Scientist: The target is a GH25 family lysozyme from Allisonella: MRTVIDISKWNKGINFDLLKPNGVYGVIVRIGCGMTRDPMYTTFVSMLKKRKIPWGVYLYSMATTPDKARKEASQLVSMLSGQHPQLGVWLDIEDDSQFKSGMDTTAIASAFIVKCNQLGYNCGIYTSRGKCSNSLKNSIRPNALASYVKYWIAEYNSTCRFKSLFPSRTLTGWQYTDKKYIGTVKTDFSHWYE

The starting nanobody, numbered sequentially, is: DVQLVESGGGLVQPGGSLRLSCAASGDSSLFVSTGWYRQAPGKQRELVATIYMGGDTDYADSVKGRFTISRDNAKNTVYLQMNSLRPEDTAVYYCNAKEKESTGSSVNYWGQGTLVTVSS

The predicted pose of the binder on its target:
Amino acid sequence: MRTVIDISKWNKGINFDLLKPNGVYGVIVRIGCGMTRDPMYTTFVSMLKKRKIPWGVYLYSMATTPDKARKEASQLVSMLSGQHPQLGVWLDIEDDSQFKSGMDTTAIASAFIVKCNQLGYNCGIYTSRGKCSNSLKNSIRPNALASYVKYWIAEYNSTCRFKSLFPSRTLTGWQYTDKKYIGTVKTDFSHWYE
Amino acid sequence: DVQLVESGGGLVQPGGSLRLSCAASGDSSLFVSTGWYRQAPGKQRELVATIYMGGDTDYADSVKGRFTISRDNAKNTVYLQMNSLRPEDTAVYYCNAKEKESTGSSVNYWGQGTLVTVSS
Repeated sequence: MRTVIDISKWNKGINFDLLKPNGVYGVIVRIGCGMTRDPMYTTFVSMLKKRKIPWGVYLYSMATTPDKARKEASQLVSMLSGQHPQLGVWLDIEDDSQFKSGMDTTAIASAFIVKCNQLGYNCGIYTSRGKCSNSLKNSIRPNALASYVKYWIAEYNSTCRFKSLFPSRTLTGWQYTDKKYIGTVKTDFSHWYE
Repeated sequence: DVQLVESGGGLVQPGGSLRLSCAASGDSSLFVSTGWYRQAPGKQRELVATIYMGGDTDYADSVKGRFTISRDNAKNTVYLQMNSLRPEDTAVYYCNAKEKESTGSSVNYWGQGTLVTVSS
């Protein structure tokens, strides 16, 4: 079990020399939000590469239709510029607009993931455990998604219930807190199982 | 260090039109929504219209069919076209923009407001 953190422009003061001493194995960097690149993405990746720290990316999705999700996936792959991060590529699907009554949230996620796969990237899902269900249309339904999809799940508790609720699906990461620090910079901490 | 500057307010007769502008100074590239609120004297601030990063729009029932929100990304500006203005549209109009933190929490930016007065 390894420690992974995630960072974005909101963590721009983070001291990369404190990562290894604090037991951080790797870092997932926000590459963008919707169609827009995170302004710290390139800098953060450069800093991680210089220190040979494994890195991944996530995109905060704003897509409310499958077509918009495909456009976001294409943008994500374009921003990667041919790179294949060691910790993978992650769809962050958690925005309230994507979970309103009447939304088919899994169809949006599937469109994103399938587009990434067509472009050469296996894409995992980041979301909260409470946004997953077996039946609700406006939820992530893991058993309706492709079998290769891996899961990075937020649940700020003593345990993560994702694996017990969806035993046939791969839990790659459990984000267990957003209240820990690297130096003076607060960031999100995950247990990483790969 | 994001600032929102509204313009285009003024005095107009009932049935008239105005176009409000909200220009962002600083990095607006990650705004997930930009919108207009208004506050009449003695009343609470109310949502008028919102445009989302993906282009979807939302309107208060009281302005549907009369007001149109739009965005010019090249000018970093959001517009509110107000047609068929009524005395009850009289208010200070505020621009609001939202951004998402890594945790999904919203950060809000507000302009100082522009006065619209509709009277004969």

Colleague: All structures and outcomes here are computed predictions, not measurements.

Scientist: What does L30P+E99V do?

Colleague: It is predicted to be strongly deleterious. In the starting design, CDR1's Leu30 packs against target Lys9, Thr36 and Pro39, while CDR3's Glu99 pairs with Lys9 and rests on target Trp10. Proline constrains the backbone and valine cannot form a salt bridge. Either could explain why no reliable pose emerges.

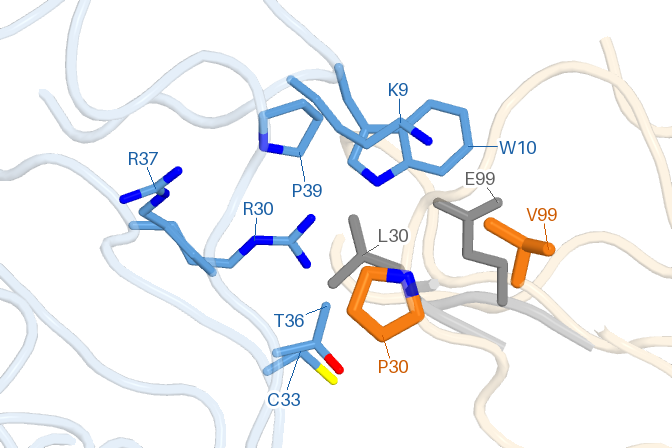
L30P+E99V on the earlier pose near target Lys9, Trp10 and Thr36, with old side chains gray, new ones orange and target residues blue. Throughout, dashed lines are the polar contacts of just the one model drawn; a bond that most other predictions lack is treated as absent in the text.

Scientist: And L30K+K100R+S102M+G104L?

Colleague: Computed binding drops sharply, and the placement becomes uncertain. The binder's Lys100 normally hydrogen-bonds through its backbone to target Trp10 and Arg30, lies against Tyr60 and pairs with Asp95. Arginine keeps the charge but changes the shape. Added bulk at 102 and 104, or charge at 30, could also be responsible.

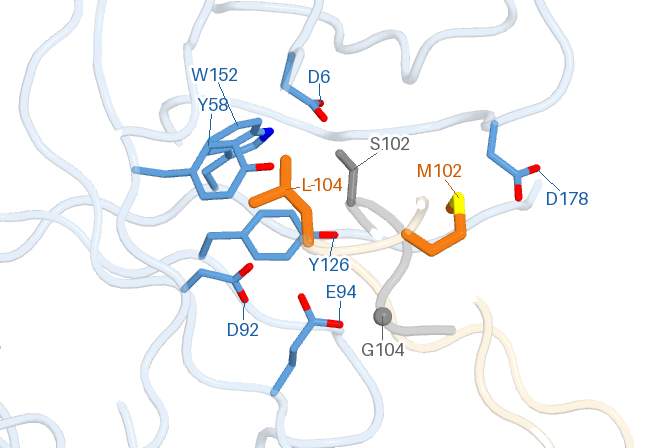
S102M and G104L near target Tyr58, Glu94 and Tyr126.

Scientist: How about S29L+S102G?

Colleague: That is a much poorer predicted binder, with no dependable pose. The binder's Ser29 bonds to target Thr36 through its backbone, and Ser102 only grazes the target, so the contacts don't explain such a loss. Loop shape may matter.

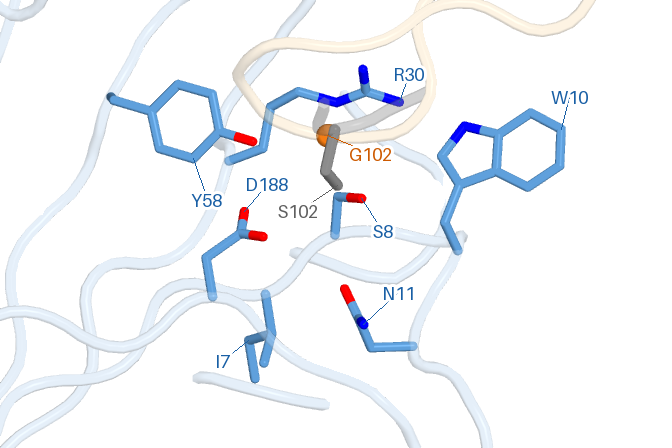
S102G near target Ser8, Trp10 and Asp188.

Scientist: What happens with L30I+K100E+E101D+G104A?

Colleague: Computed binding falls steeply, and the model cannot settle on a complex. Glutamate at 100 would put negative charge beside target Asp95, a plausible source of repulsion. But the binder's Leu30 also changes shape, and Glu101, which lay against target Trp10, is shortened.

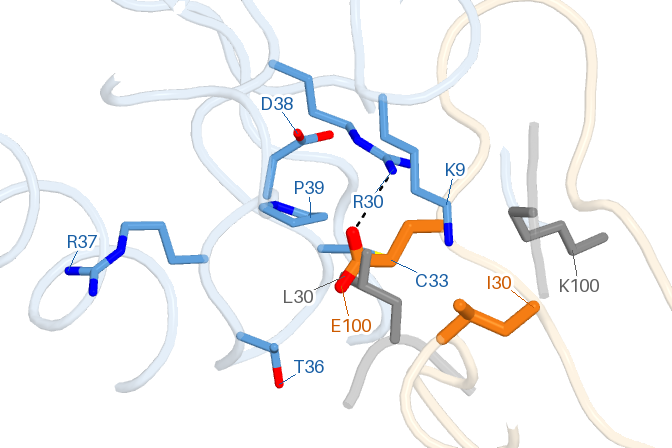
K100E and L30I, with target Arg30, Thr36 and Pro39.

Scientist: What about S29N+L30Q+G54M+Y109N?

Colleague: It is predicted to be deleterious. The binder's Gln30 hydrogen-bonds to the backbone of target Thr36 and Arg37, and Met54 in CDR2 packs against target Met35, Met62, Lys68 and Glu72. However, neither new asparagine keeps steady contact, and leucine's packing on target Lys9 and Pro39 disappears. The gains apparently don't cover the losses.

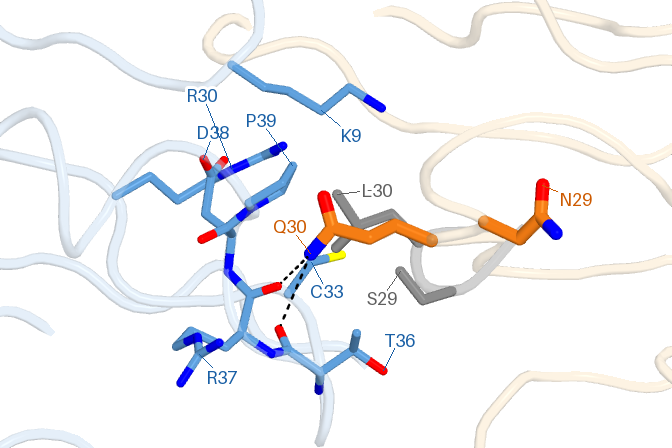
L30Q and S29N near target Thr36, Arg37 and Pro39.

Scientist: How does S29E+E99Y fare?

Colleague: Computed binding goes down. The binder's Tyr99 still meets target Trp10 but cannot form a salt bridge with Lys9, and Glu29 only brushes target Thr36. The nanobody shifts: its Asp27 takes over the pairing with Lys9, but its Lys100 leaves target Asp95 and its Val107 leaves Trp10.

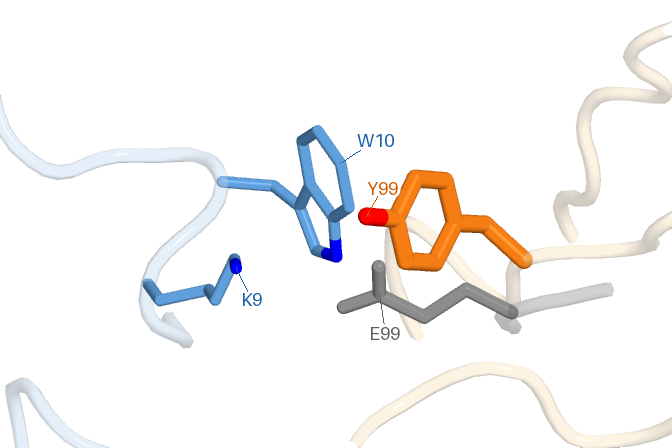
E99Y beside target Lys9 and Trp10.

Scientist: And S29R+D56H?

Colleague: This is predicted to be beneficial and becomes the baseline. The binder's Arg29 keeps the backbone bond to target Thr36 and adds packing there. His56 gives up aspartate's salt bridge to target Lys68 and makes little contact itself. Elsewhere, binder Tyr52 meets target Ser97, binder Asp58 pairs with target Lys100, and binder Thr103 hydrogen-bonds to target Tyr126. The benefit may lie in these indirect gains, though neither replacement can be credited alone.

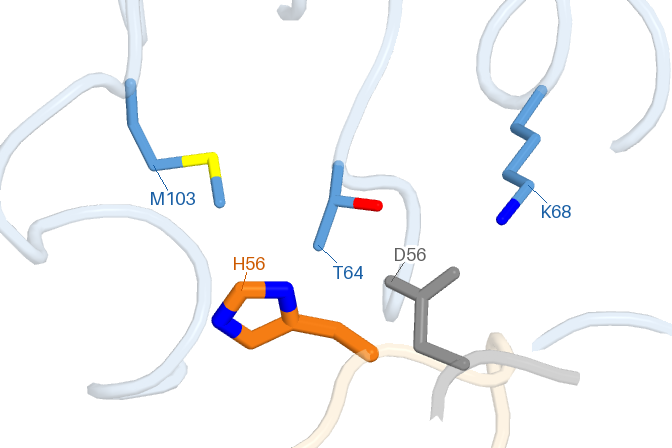
D56H near target Thr64, Lys68 and Met103.

Scientist: From there, what does L30R+G104R do?

Colleague: It gives a far poorer predicted binder that lacks a reliable pose. The binder's Leu30 trades nonpolar packing on target Thr36 and Pro39 for a charge. Gly104 sits near target Glu94, which might attract arginine, but the loop may need glycine's small size or flexibility.

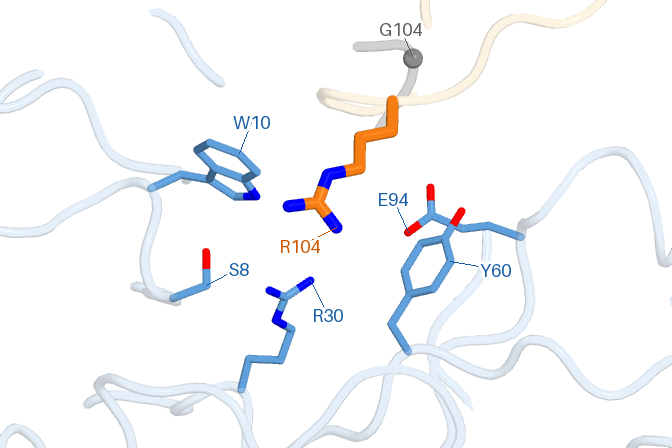
G104R near target Trp10, Tyr60 and Glu94.

Scientist: How about L30D+V32S+V107I+Y109F?

Colleague: Computed binding goes down heavily, leaving the pose unresolved. The binder's Leu30 and Val32 both turn polar, and Val32 had packed on target Tyr60 and Met62. Weaker hydrophobic contact from CDR1 is a reasonable guess, although the conservative replacements at 107 and 109, near target Trp10, may contribute.

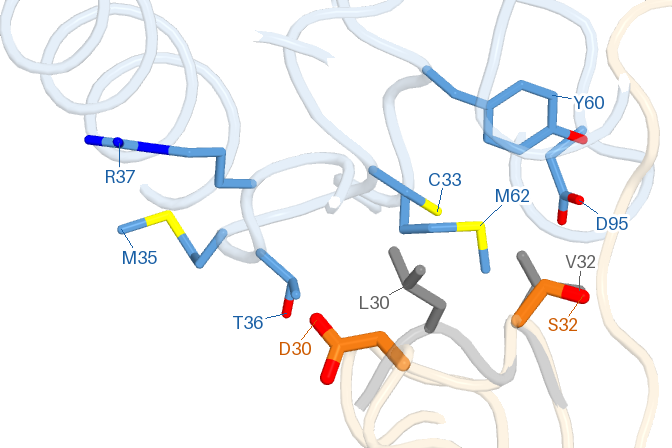
L30D and V32S on the earlier pose, near target Thr36, Tyr60 and Met62.

Scientist: What comes of Y52F+M53I+G54F+T103S?

Colleague: The set is predicted to be highly deleterious. The binder's Tyr52 had touched target Met62, Ser97 and Lys100, whereas phenylalanine makes no lasting contact. Ile53 loosens methionine's packing on target Cys33 and Met62, and Ser103 loses the bond to target Tyr126. Phe54 gains packing around target Met35 but forfeits glycine's backbone bond to Lys68. The pose shifts, and binder Asp58 loses its salt bridge.

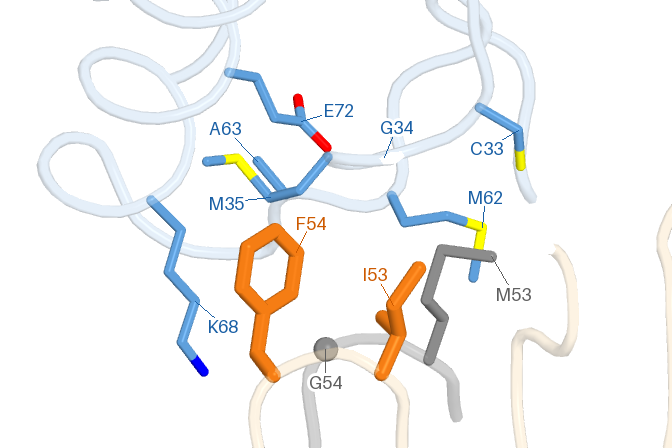
G54F and M53I near target Cys33, Met35, Met62 and Lys68.

Scientist: And L30P+Y52R+E99I+G104T?

Colleague: Another large fall in computed binding, with no trustworthy pose. Proline again displaces the binder's Leu30, and isoleucine removes the charge that paired with target Lys9. Arginine at 52 would also sit near target Lys100, where it could be repelled.

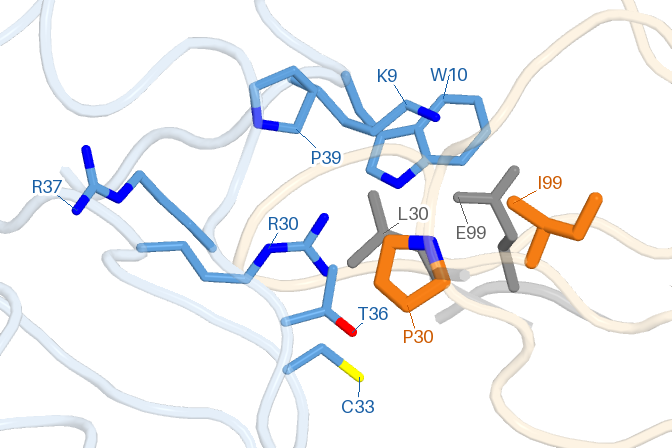
L30P and E99I on the earlier pose, near target Lys9, Trp10 and Pro39.

Scientist: What about R29W+E99D+E101S+T103V?

Colleague: It is a much poorer predicted binder, and its placement is unclear. In the binder, Asp99 keeps the charge but may not reach target Lys9, Ser101 offers target Trp10 less surface, and Val103 lacks a hydroxyl for target Tyr126. Trp29 also brings a bulky ring near target Thr36.

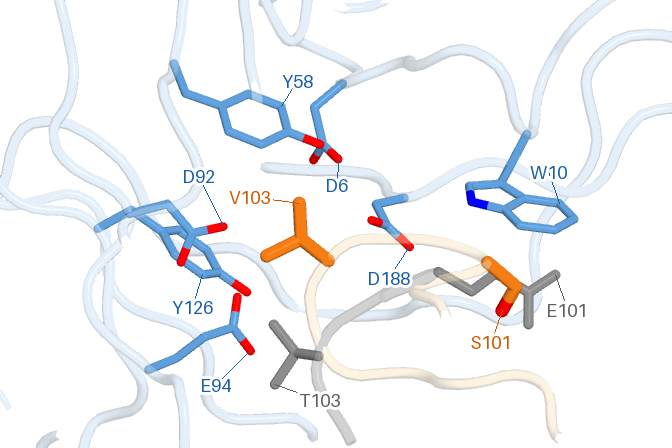
T103V and E101S near target Trp10, Glu94 and Tyr126.

Scientist: How does Y52F+S102D turn out?

Colleague: It is predicted to be strongly deleterious. The binder's Asp102 lands close to target Asp6 and Asp188, so like charges probably repel. Phe52 again loses steady contact, and both binder Asp58's salt bridge and binder Thr103's bond to target Tyr126 vanish.

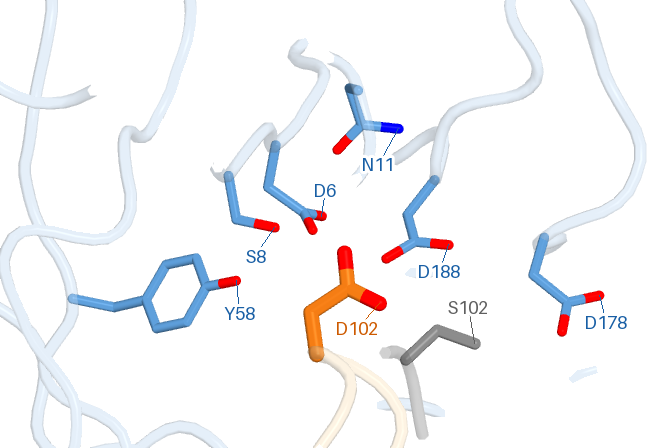
S102D near target Asp6, Asp178 and Asp188.

Scientist: And R29L+E101K?

Colleague: Computed binding drops a long way. The binder's Lys101 packs on target Trp10 as glutamate did, but Leu29 loses hold of target Thr36. Binder Phe31 moves onto Thr36, while Leu30 leaves it, Val32 leaves target Met62 and Gly54 loses its bond to target Lys68. That suggests a disturbed CDR1, though the replacements aren't separated.

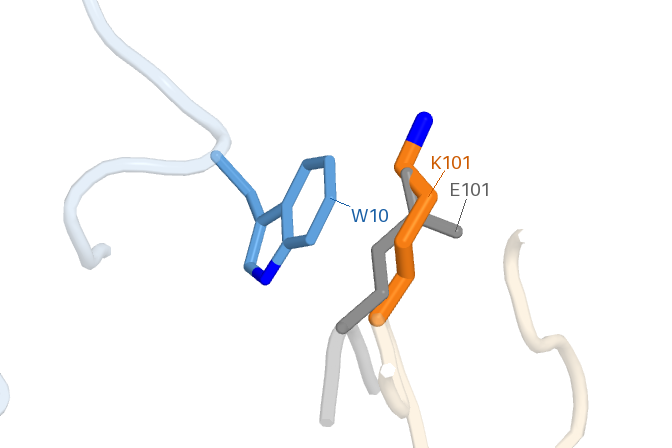
E101K beside target Trp10.

Scientist: What does M53I+K100L do?

Colleague: It makes a far poorer predicted binder, without a credible pose. In this baseline the binder's Lys100 pairs with target Glu94, which leucine cannot do. Branched isoleucine may also fit target Cys33 and Met62 less well than flexible methionine.

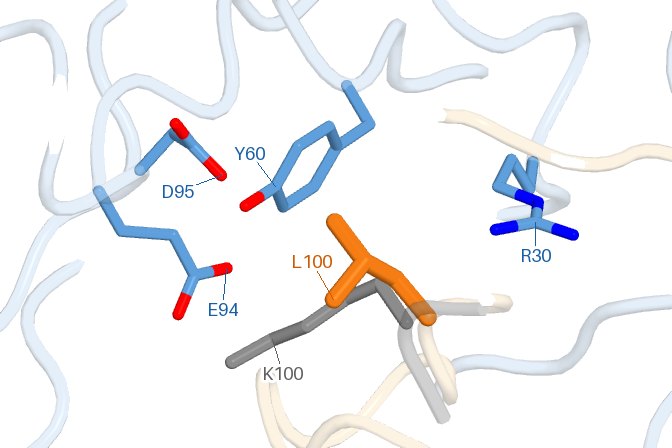
K100L near target Tyr60, Glu94 and Asp95.

Scientist: How about L30S+Y52D+S102V+T103N?

Colleague: The prediction is severely deleterious, and no binding position stands out. The binder's Leu30 and Tyr52 become small and polar, probably sacrificing packing on target Pro39 and Met62. Asn103 may also miss threonine's bond to target Tyr126.

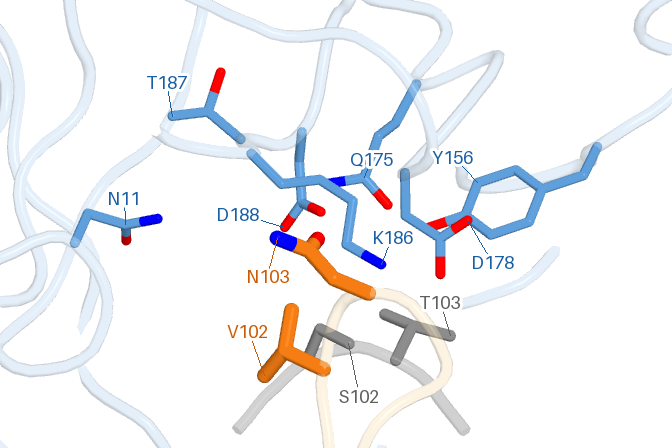
T103N and S102V on the earlier pose, near target Tyr156, Asp178 and Asp188.

Scientist: What happens with R29S+V32I+Y52I+E101K?

Colleague: Computed binding goes up, making this the baseline. The binder's restored Ser29 keeps the backbone bond to target Thr36. Ile32 covers target Tyr60 and Met62 as valine did, while Ile52 retains Met62 but releases target Ser97 and Lys100. Lys101 stays on target Trp10, so the reversed charge is tolerated here. The isoleucines may fit more snugly around Met62, but the contacts alone don't explain the gain.

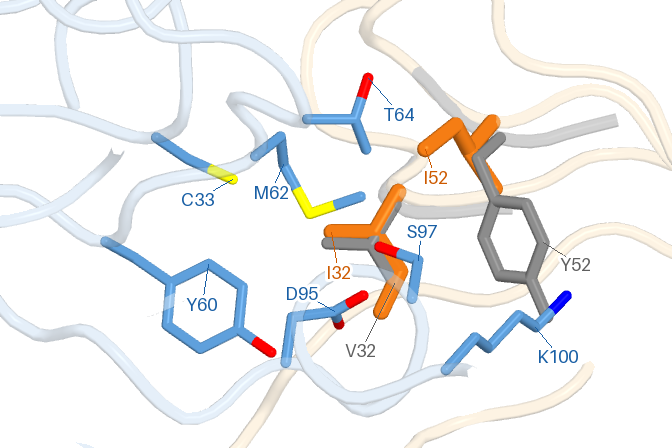
V32I and Y52I near target Tyr60, Met62 and Ser97.

Scientist: And S29R+I32M+K101W+V107W?

Colleague: Computed binding falls sharply, and the pose becomes unreliable. Arginine at 29 was accommodated earlier, which casts suspicion on the other replacements. Tryptophans at 101 and 107 could crowd target Trp10, and methionine at 32 may suit target Tyr60 and Met62 less than isoleucine.

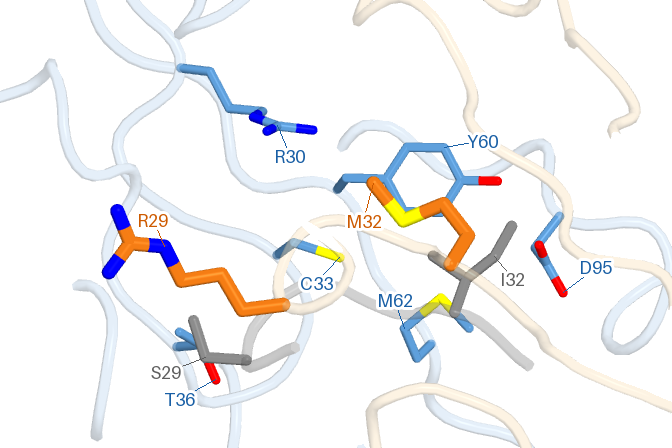
I32M and S29R near target Thr36, Tyr60 and Met62.

Scientist: Which design is best overall?

Colleague: The one carrying V32I+Y52I+D56H+E101K relative to the start. It is a far better predicted binder, with a confidently modelled interface: DVQLVESGGGLVQPGGSLRLSCAASGDSSLFISTGWYRQAPGKQRELVATIIMGGHTDYADSVKGRFTISRDNAKNTVYLQMNSLRPEDTAVYYCNAKEKKSTGSSVNYWGQGTLVTVSS

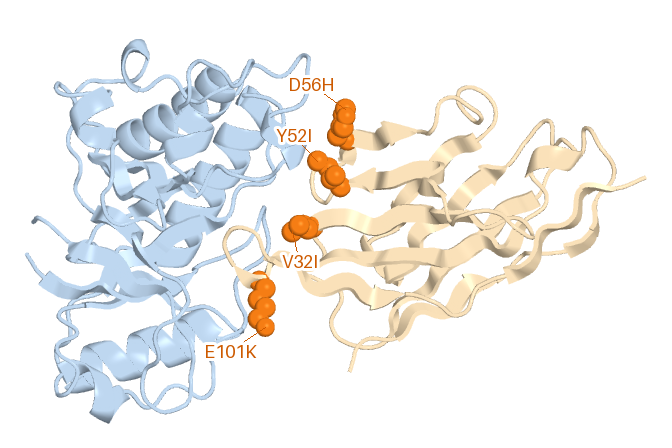
The final complex, with the target pale blue, the binder pale orange and side chains that differ from the start as orange spheres.

Scientist: So what does this target want from a binder?

Colleague: The predictions favor nonpolar packing supported by matched charges, though replacements always came in groups, so individual preferences are inferred. In CDR1, they favor serine or arginine at 29, bonding through the backbone to target Thr36, and leucine at 30 against target Lys9, Thr36 and Pro39. Around target Met62, they favor the binder's Ile32, Ile52 and Met53. Binder Gly54 bonds to target Lys68, and binder Asp58 pairs with target Lys100, while the original salt bridge from 56 appears dispensable.

In CDR3, they favor Glu99 facing target Lys9, Lys100 facing target Glu94, and Thr103 bonding to target Glu94 and Tyr126. The binder's Glu99, Lys101 and Val107 pack on target Trp10.

They disfavor polar residues or proline at 30, loss of the charges at 99 and 100, an acid at 102 beside the target's aspartates, and added bulk at 54, 104 or 107.